# Point mutations in a nanobody modelled against flagellar FliJ

The starting design is a 116-residue nanobody (VHH) that settles into no reliable position on its target, the flagellar FliJ protein of Hypericibacter. Every structure and binding outcome here comes from computation, with no experiment behind it.

Target sequence: MSALDQLVRLHRWRLEEERRKMAELQRLAERLTDQIKTLDESLEREAVAVKENKTLEMARAFAAFADLARLRREKLARSQTDVNLRIEQARESVLETYRELEKYEQAHKTREDRKQADIRRRERIREDEIGMDLHRRRR

Starting design: EVQLVESGGGLVQAGGSLRLFCAASGFTISSYAMAWLRQAPGKRREWVALIDEYGDAAYADSVKDRFTISRDNAKNTVSLQMNSLKPEDTAIYFCARFGDIAAGLWGQGTQVTVSS

Predicted complex (target, then binder):
Amino acid sequence: MSALDQLVRLHRWRLEEERRKMAELQRLAERLTDQIKTLDESLEREAVAVKENKTLEMARAFAAFADLARLRREKLARSQTDVNLRIEQARESVLETYRELEKYEQAHKTREDRKQADIRRRERIREDEIGMDLHRRRR
Amino acid sequence: EVQLVESGGGLVQAGGSLRLFCAASGFTISSYAMAWLRQAPGKRREWVALIDEYGDAAYADSVKDRFTISRDNAKNTVSLQMNSLKPEDTAIYFCARFGDIAAGLWGQGTQVTVSS
């Protein structure tokens, strides 16, 4: 196995690891979106219930619940911002690794193409030598 | 089929502590905000504490820093730790899903009596 083969294998492995890390971040972003949706649905449900039975204590309870929902929503939004930044960083890392891999893969292909051309050239020479050798054996 | 059963009430001297429990059946509490209410004789029912689906809690001003609501989703229970109890805390305490408070769908309650 050539050094070039080893470099291609190493960069393929690095690319897979970086893609895996990015996929984990994307799943986290989806979970945060789902949590915000669930929170908004809960707030909507409780708002409807309070509207249907308007007492001072129910209004105070809803205000407290809404304050909790707002604070949690702010925490989730900050987490979304952080995760999205990390996804952008991971995407740039994946692209950089992909470019390195493509460079080594192209070098490998160029080396293999030259190797195959040399093989065909040597086969033509050997075929010519076999033909001349067969001719000499006839006399 | 939705049922809430309160327990843990009793007679306690002022300054004492009690822990109330609410056992839920017919639904899982994990997706719901849960609340404690109380009603003293001759008074309107008032909210005491609520805990959202994520475990964050809010309290009425009259019990803040003395009461702690918590949830145990695995046991499908909600509890209310009541410390530094005052005679003014004497009431029947009820557990409810928060959205069901307006509909009057709470448990049968547990009596807490705080004596001097």

Residues are numbered sequentially along each chain, not by an antibody scheme. Each mutant is made from, and compared with, the best design so far, called the working design. All mutations are in the nanobody, and CDR1, CDR2 and CDR3 are its variable loops.

## 1. Tyr54Leu

The Tyr54Leu mutant is predicted to bind less avidly than the working design and is set aside. This CDR2 mutation replaces a flat, hydroxyl-bearing ring with a branched aliphatic group. Neither version docks convincingly, so no particular contact accounts for the decline.

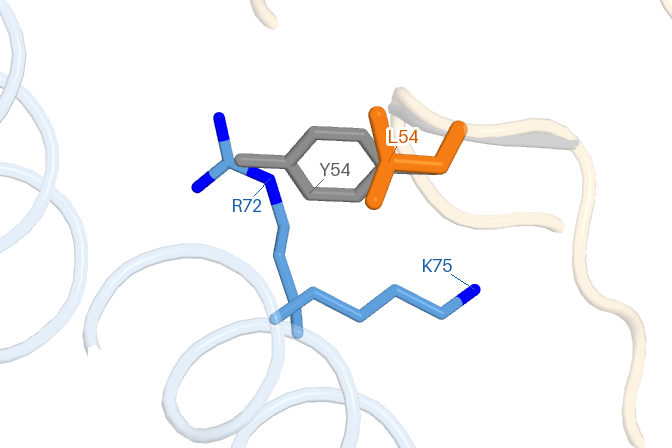
Tyr54Leu with target Arg72 and Lys75, the old binder laid onto the new pose, showing the old side chain in gray, the new one in orange and target residues in blue. The close-ups each come from a single predicted structure, whose polar contacts are dashed; the text counts only contacts that most of the models share.

## 2. Tyr54His

With Tyr54His, predicted binding holds steady, and the working design keeps its tyrosine. The placement remains uncertain. Histidine retains a flat ring with polar atoms, which may make it a closer substitute than leucine at this CDR2 position.

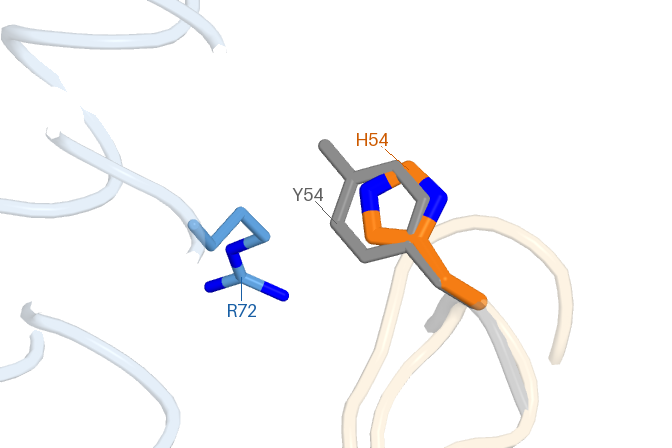
Tyr54His with target Arg72, the old binder laid onto the new pose.

## 3. Tyr32Asp

Given Tyr32Asp, the model expects improved binding, and this mutant becomes the working design. The nanobody now takes up a defined position on the target's helices. The new CDR1 aspartate makes no consistent contact with FliJ, however, so the benefit is presumably indirect and its source is unclear.

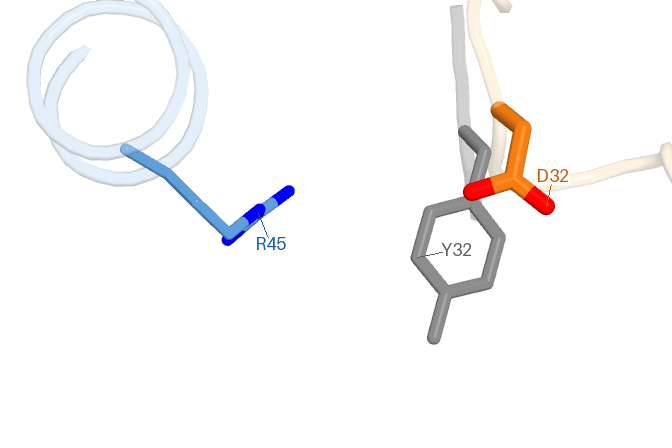
Tyr32Asp with target Arg45.

## 4. Asp52Leu

Carrying Asp52Leu, the nanobody is predicted to be impaired in binding, so Asp52 stays. This CDR2 aspartate rests against target Leu68, while leucine reaches both Leu68 and Phe65. The added nonpolar contact does not explain a decline. One possibility is that the small, polar aspartate helps maintain the shape of the loop.

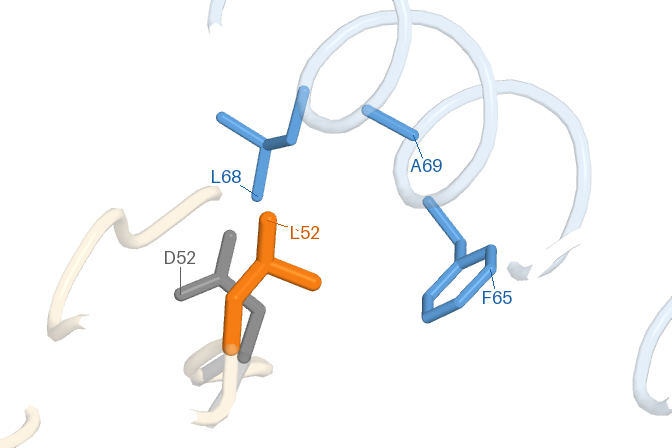
Asp52Leu with target Phe65, Leu68 and Ala69.

## 5. Asp56Phe

The Asp56Phe mutant is expected to bind far less avidly than the working design and is dropped. In CDR2, Asp56 lies against target Leu68 and forms a salt bridge with target Arg72. With phenylalanine, the model can no longer place the nanobody reliably. An uncharged ring cannot form that salt bridge, which plausibly helps anchor the loop.

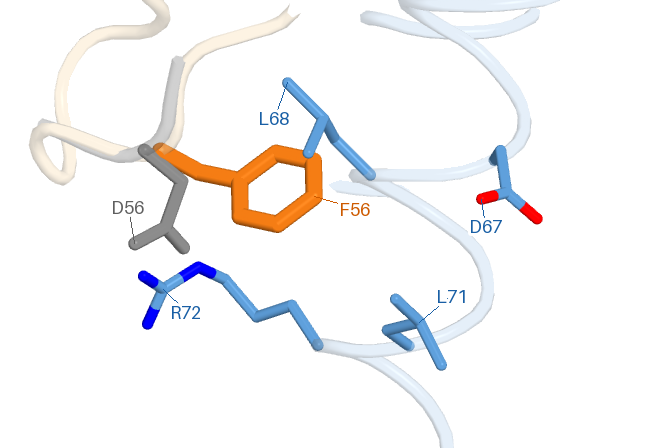
Asp56Phe with target Asp67, Leu68, Leu71 and Arg72, the mutant laid onto the earlier design's pose.

## 6. Phe98Met

With Phe98Met, predicted binding deteriorates sharply, and the mutation is not kept. Phe98 in CDR3 packs against target Glu46, Ala61 and Phe65, whereas the methionine mutant has no dependable binding position. Both side chains are hydrophobic, so shape may matter here: a flexible, unbranched chain may fit this patch less snugly.

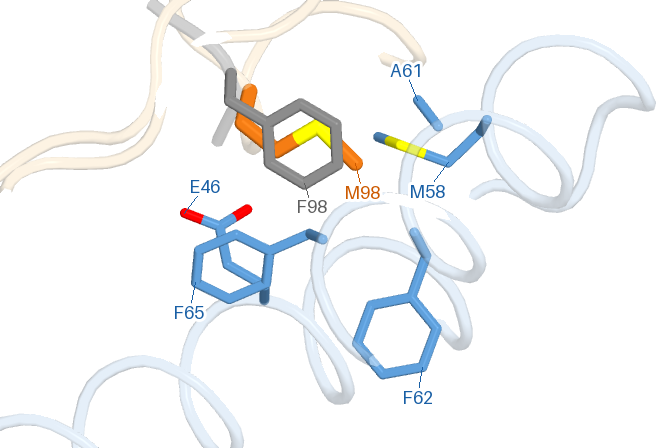
Phe98Met with target Glu46, Met58, Ala61, Phe62 and Phe65.

## 7. Glu53Ile

Given Glu53Ile, the model expects diminished binding, and the working design stands. Glu53 in CDR2 only grazes target Ser42 and Phe65, and isoleucine makes a similarly faint contact with Thr38 instead. The position seems to lie at the rim of the interface, where a hydrophobic side chain would find little surface to bury against.

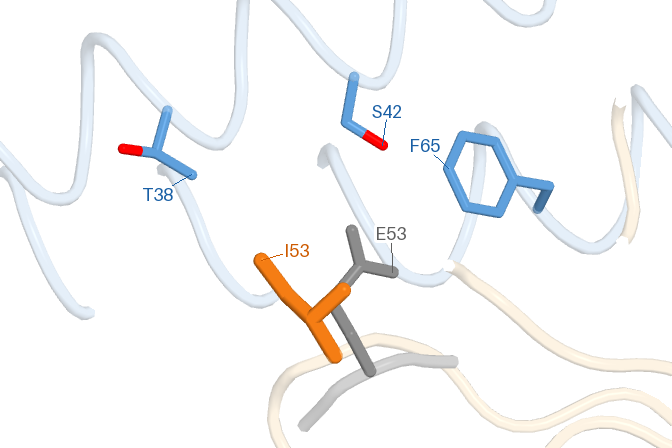
Glu53Ile with target Thr38, Ser42 and Phe65.

## 8. Ala57Leu

Carrying Ala57Leu, the nanobody is predicted to be severely impaired in binding, so alanine is retained. Ala57 in CDR2 just brushes target Leu68, and with leucine the docking becomes uncertain. So light a contact hardly explains the loss, although the larger side chain might crowd the helix or disturb the neighbouring Asp56 of the nanobody.

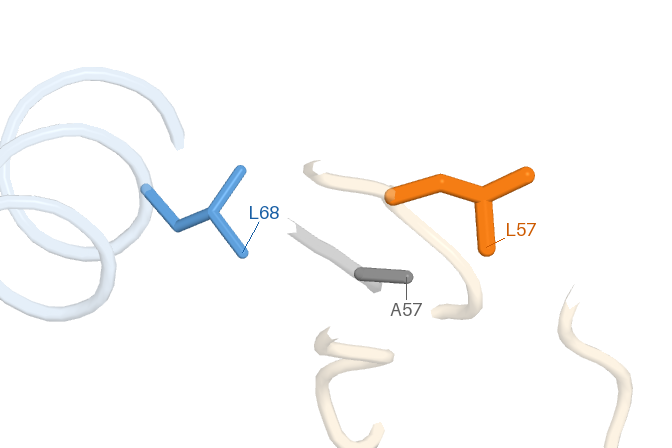
Ala57Leu with target Leu68.

## 9. Glu53Arg

The Glu53Arg mutant is predicted to bind about as well as the working design, which keeps Glu53. Like isoleucine, arginine trades faint contacts with target Ser42 and Phe65 for one with Thr38. Since reversing the charge costs little while isoleucine fares worse, this CDR2 position appears to favor polarity more than a particular charge.

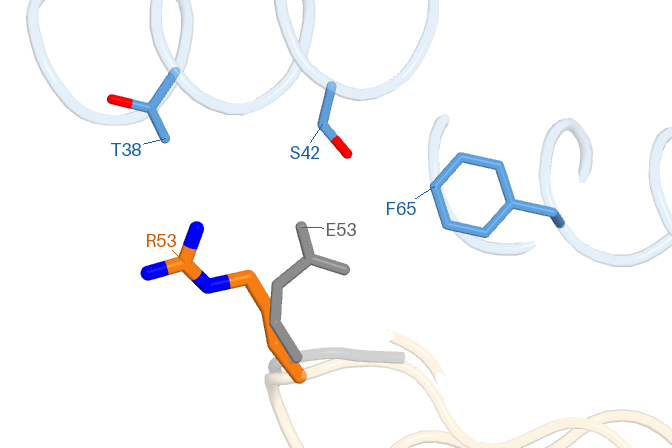
Glu53Arg with target Thr38, Ser42 and Phe65.

## 10. Asp56Leu

With Asp56Leu, predicted binding falls steeply, and the aspartate remains. Leucine might seem a natural partner for target Leu68, but it cannot pair with target Arg72, and the mutant finds no settled position. Two differently shaped hydrophobic replacements have the same effect, which points to the carboxylate as the valuable feature of this CDR2 residue.

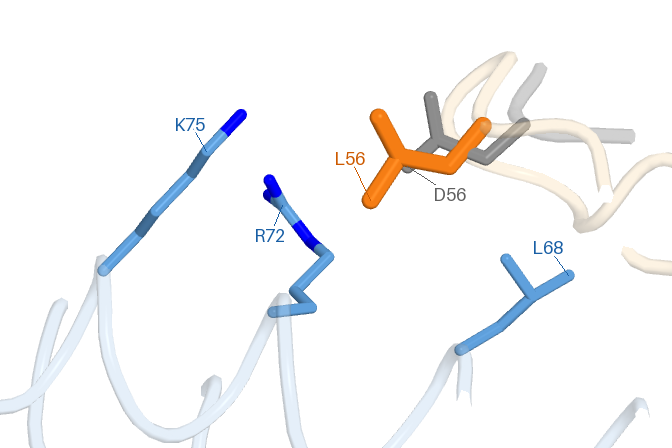
Asp56Leu with target Leu68, Arg72 and Lys75.

## 11. Gly99Asn

Given Gly99Asn, the model expects weaker binding, and the mutant is set aside. Gly99 in CDR3 hydrogen-bonds to target Glu46 through its backbone, while the asparagine mutant cannot be placed with confidence. Lacking a side chain, glycine may allow the close approach or backbone geometry that this bond requires.

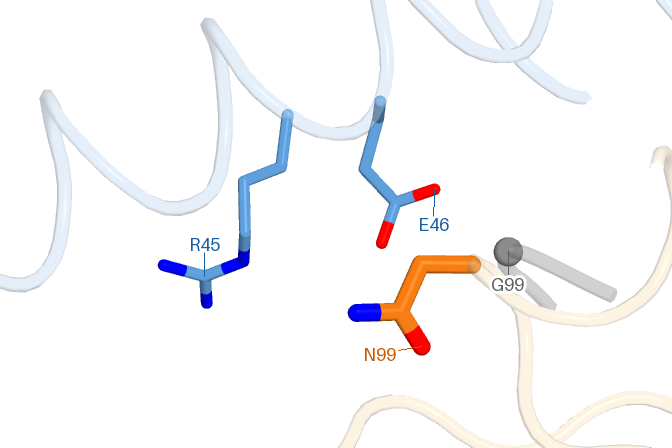
Gly99Asn with target Arg45 and Glu46.

## 12. Phe98Leu

Carrying Phe98Leu, the nanobody is predicted to bind better, and this mutant becomes the working design, with Asp32 retained. Leucine preserves the CDR3 contacts with target Glu46, Ala61 and Phe65 and adds Met58. The nanobody's Asp52 also gains packing against Phe65. A compact, branched side chain may fit this largely nonpolar patch better than either the ring or methionine, letting both loops settle against it.

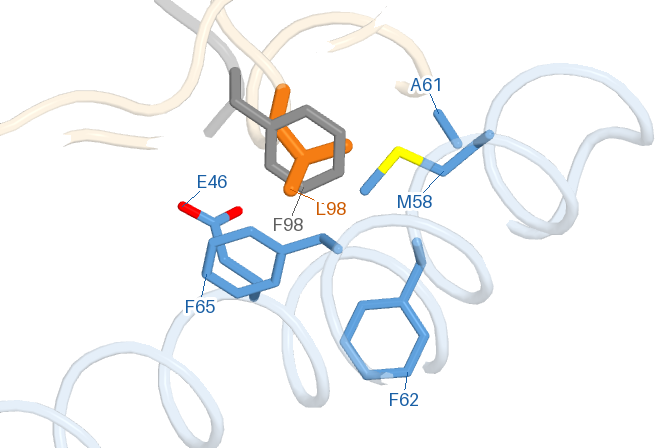
Phe98Leu with target Glu46, Met58, Ala61, Phe62 and Phe65.

## 13. Ala58Ile

The Ala58Ile mutant is expected to bind much less avidly than the working design and is discarded. Ala58 in CDR2 lightly touches target Ala64 and Leu68, and isoleucine leaves the complex without a well-defined arrangement. As at position 57, a light contact need not mean spare room, and there may be space for little more than a methyl group.

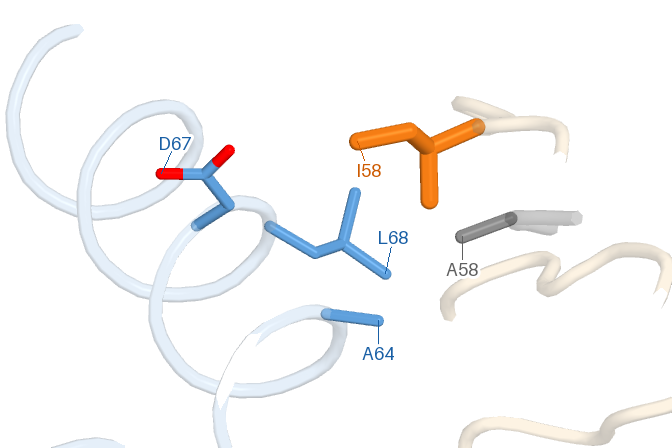
Ala58Ile with target Ala64, Asp67 and Leu68.

## 14. Leu98Tyr

With Leu98Tyr, predicted binding deteriorates heavily, so Leu98 stays. Leucine's packing against target Glu46, Met58, Ala61 and Phe65 gives way to an uncertain placement. Phenylalanine can occupy this CDR3 site, so the ring alone is unlikely to be the problem. Tyrosine's hydroxyl adds length and polarity that the patch may not accommodate.

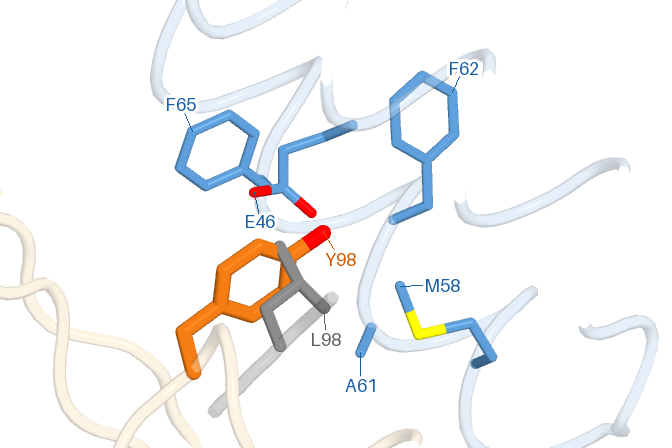
Leu98Tyr with target Glu46, Met58, Ala61, Phe62 and Phe65.

## 15. Ala102Gly

Given Ala102Gly, the model expects stronger binding, and the mutation joins Asp32 and Leu98 in the working design. Ala102 in CDR3 packs against target Asn53 and Met58 and makes a backbone hydrogen bond to Asn53. Glycine loses that bond and only skims Asn53, Thr55 and Met58. These weaker contacts do not explain the gain, though added backbone freedom might help the rest of CDR3 to seat.

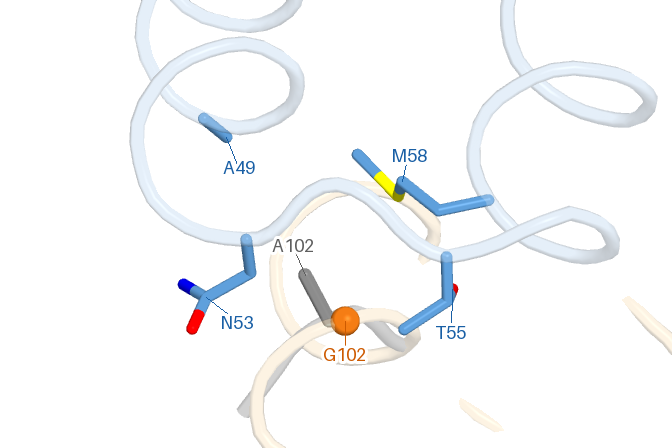
Ala102Gly with target Ala49, Asn53, Thr55 and Met58.

## 16. Asp32Tyr

Carrying Asp32Tyr, the nanobody is essentially unchanged in predicted binding, and Asp32 is kept. Neither residue at this CDR1 position holds a contact with the target. The nanobody's Glu53 gains a salt bridge with target Arg45, without a net benefit. Because this mutation restores the original tyrosine, the earlier advantage of aspartate seems to depend on context, and may be redundant once Leu98 and Gly102 are present.

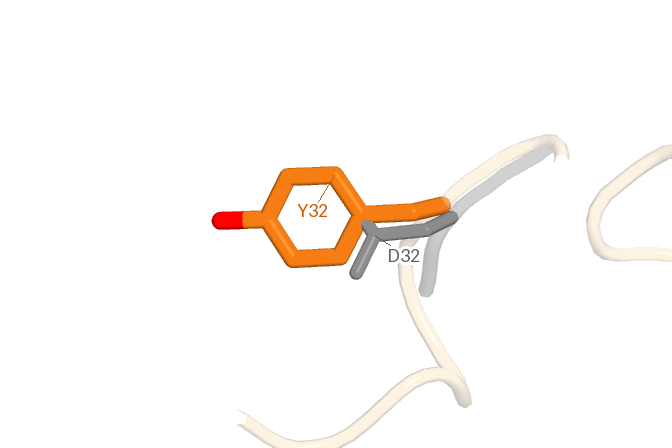
Asp32Tyr, with no target residue close enough to be drawn.

## 17. Glu53Gln

The Glu53Gln mutant is predicted to bind about as avidly as the working design and is not adopted. Glu53 in CDR2 now hydrogen-bonds to target Ser42, and glutamine does the same. An amide can partner a serine hydroxyl much as a carboxylate can, supporting the view that this position needs polarity but no specific charge.

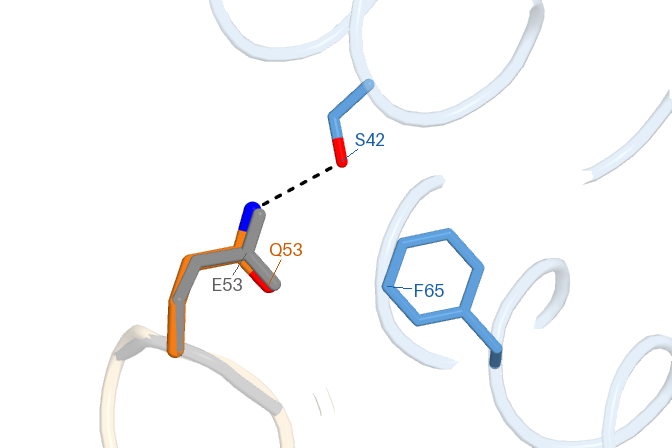
Glu53Gln with target Ser42 and Phe65.

## 18. Asp100Gly

With Asp100Gly, predicted binding stays level, and the working design retains Asp100. Neither residue at this CDR3 position engages the target consistently, suggesting that the side chain contributes little. The nanobody's Leu50 loses its packing against target Ala64, with no evident overall cost.

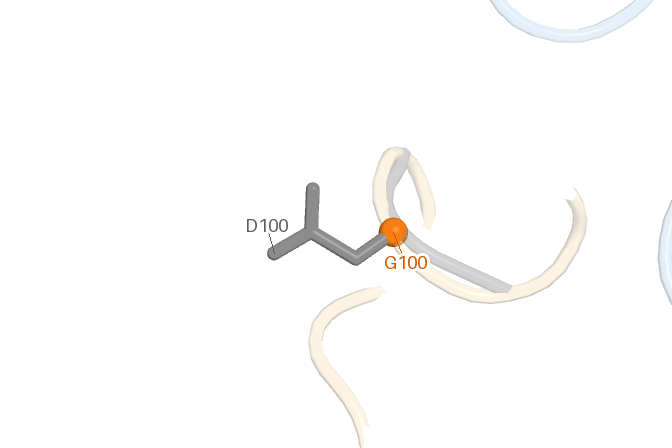
Asp100Gly, with no target residue close enough to be drawn.

## The final design

The best design overall is Tyr32Asp + Phe98Leu + Ala102Gly. It is predicted to bind far better than the starting design, and its interface is modelled with moderate confidence.

Final design: EVQLVESGGGLVQAGGSLRLFCAASGFTISSDAMAWLRQAPGKRREWVALIDEYGDAAYADSVKDRFTISRDNAKNTVSLQMNSLKPEDTAIYFCARLGDIGAGLWGQGTQVTVSS

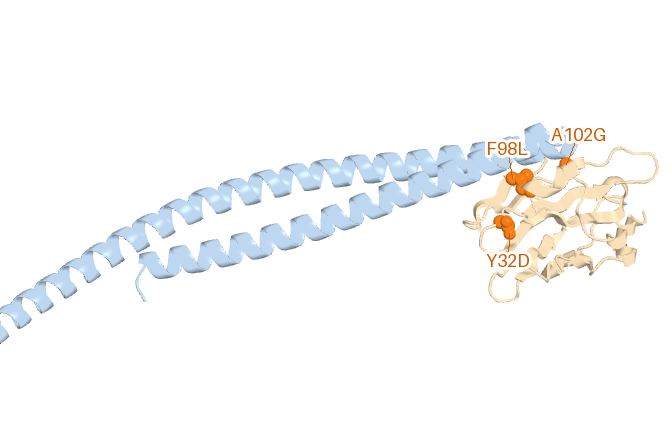
The final complex, with the target in pale blue, the binder in pale orange and the side chains that differ from the start as orange spheres.

## What the predictions favor against FliJ

The modelled site is mostly helical, with a nonpolar centre formed by target Met58, Ala61, Ala64, Phe65 and Leu68. The nanobody covers it with Leu98 and Ile101 from CDR3, Leu50, Asp52 and Ala58 from CDR2, Ala33 from CDR1 and the framework residue Trp47. Around this centre, nanobody Asp56 pairs with target Arg72, and framework Arg45 with target Glu57. Nanobody Glu53 and the Gly99 backbone hydrogen-bond to target Ser42 and Glu46 respectively, while Tyr54 lies against target Leu39 and Arg72. Ala33, Arg45, Trp47, Leu50 and Ile101 are never mutated here, so their roles are inferred from contacts alone.

In CDR3, the predictions favor a compact, branched hydrophobic side chain at position 98, where leucine surpasses phenylalanine, and glycine at 99 and 102. In CDR2, they favor aspartate at 52 and 56, alanine at 57 and 58, a polar residue at 53 and, more tentatively, a polar ring at 54. Positions 32 and 100 appear tolerant in the final design.

The predictions argue against methionine or tyrosine at 98, asparagine at 99, and above all against adding hydrophobic bulk to CDR2 at 56, 57 or 58. Although the centre of the site is nonpolar, the model favors a close fit of modest side chains with the surrounding polar contacts preserved.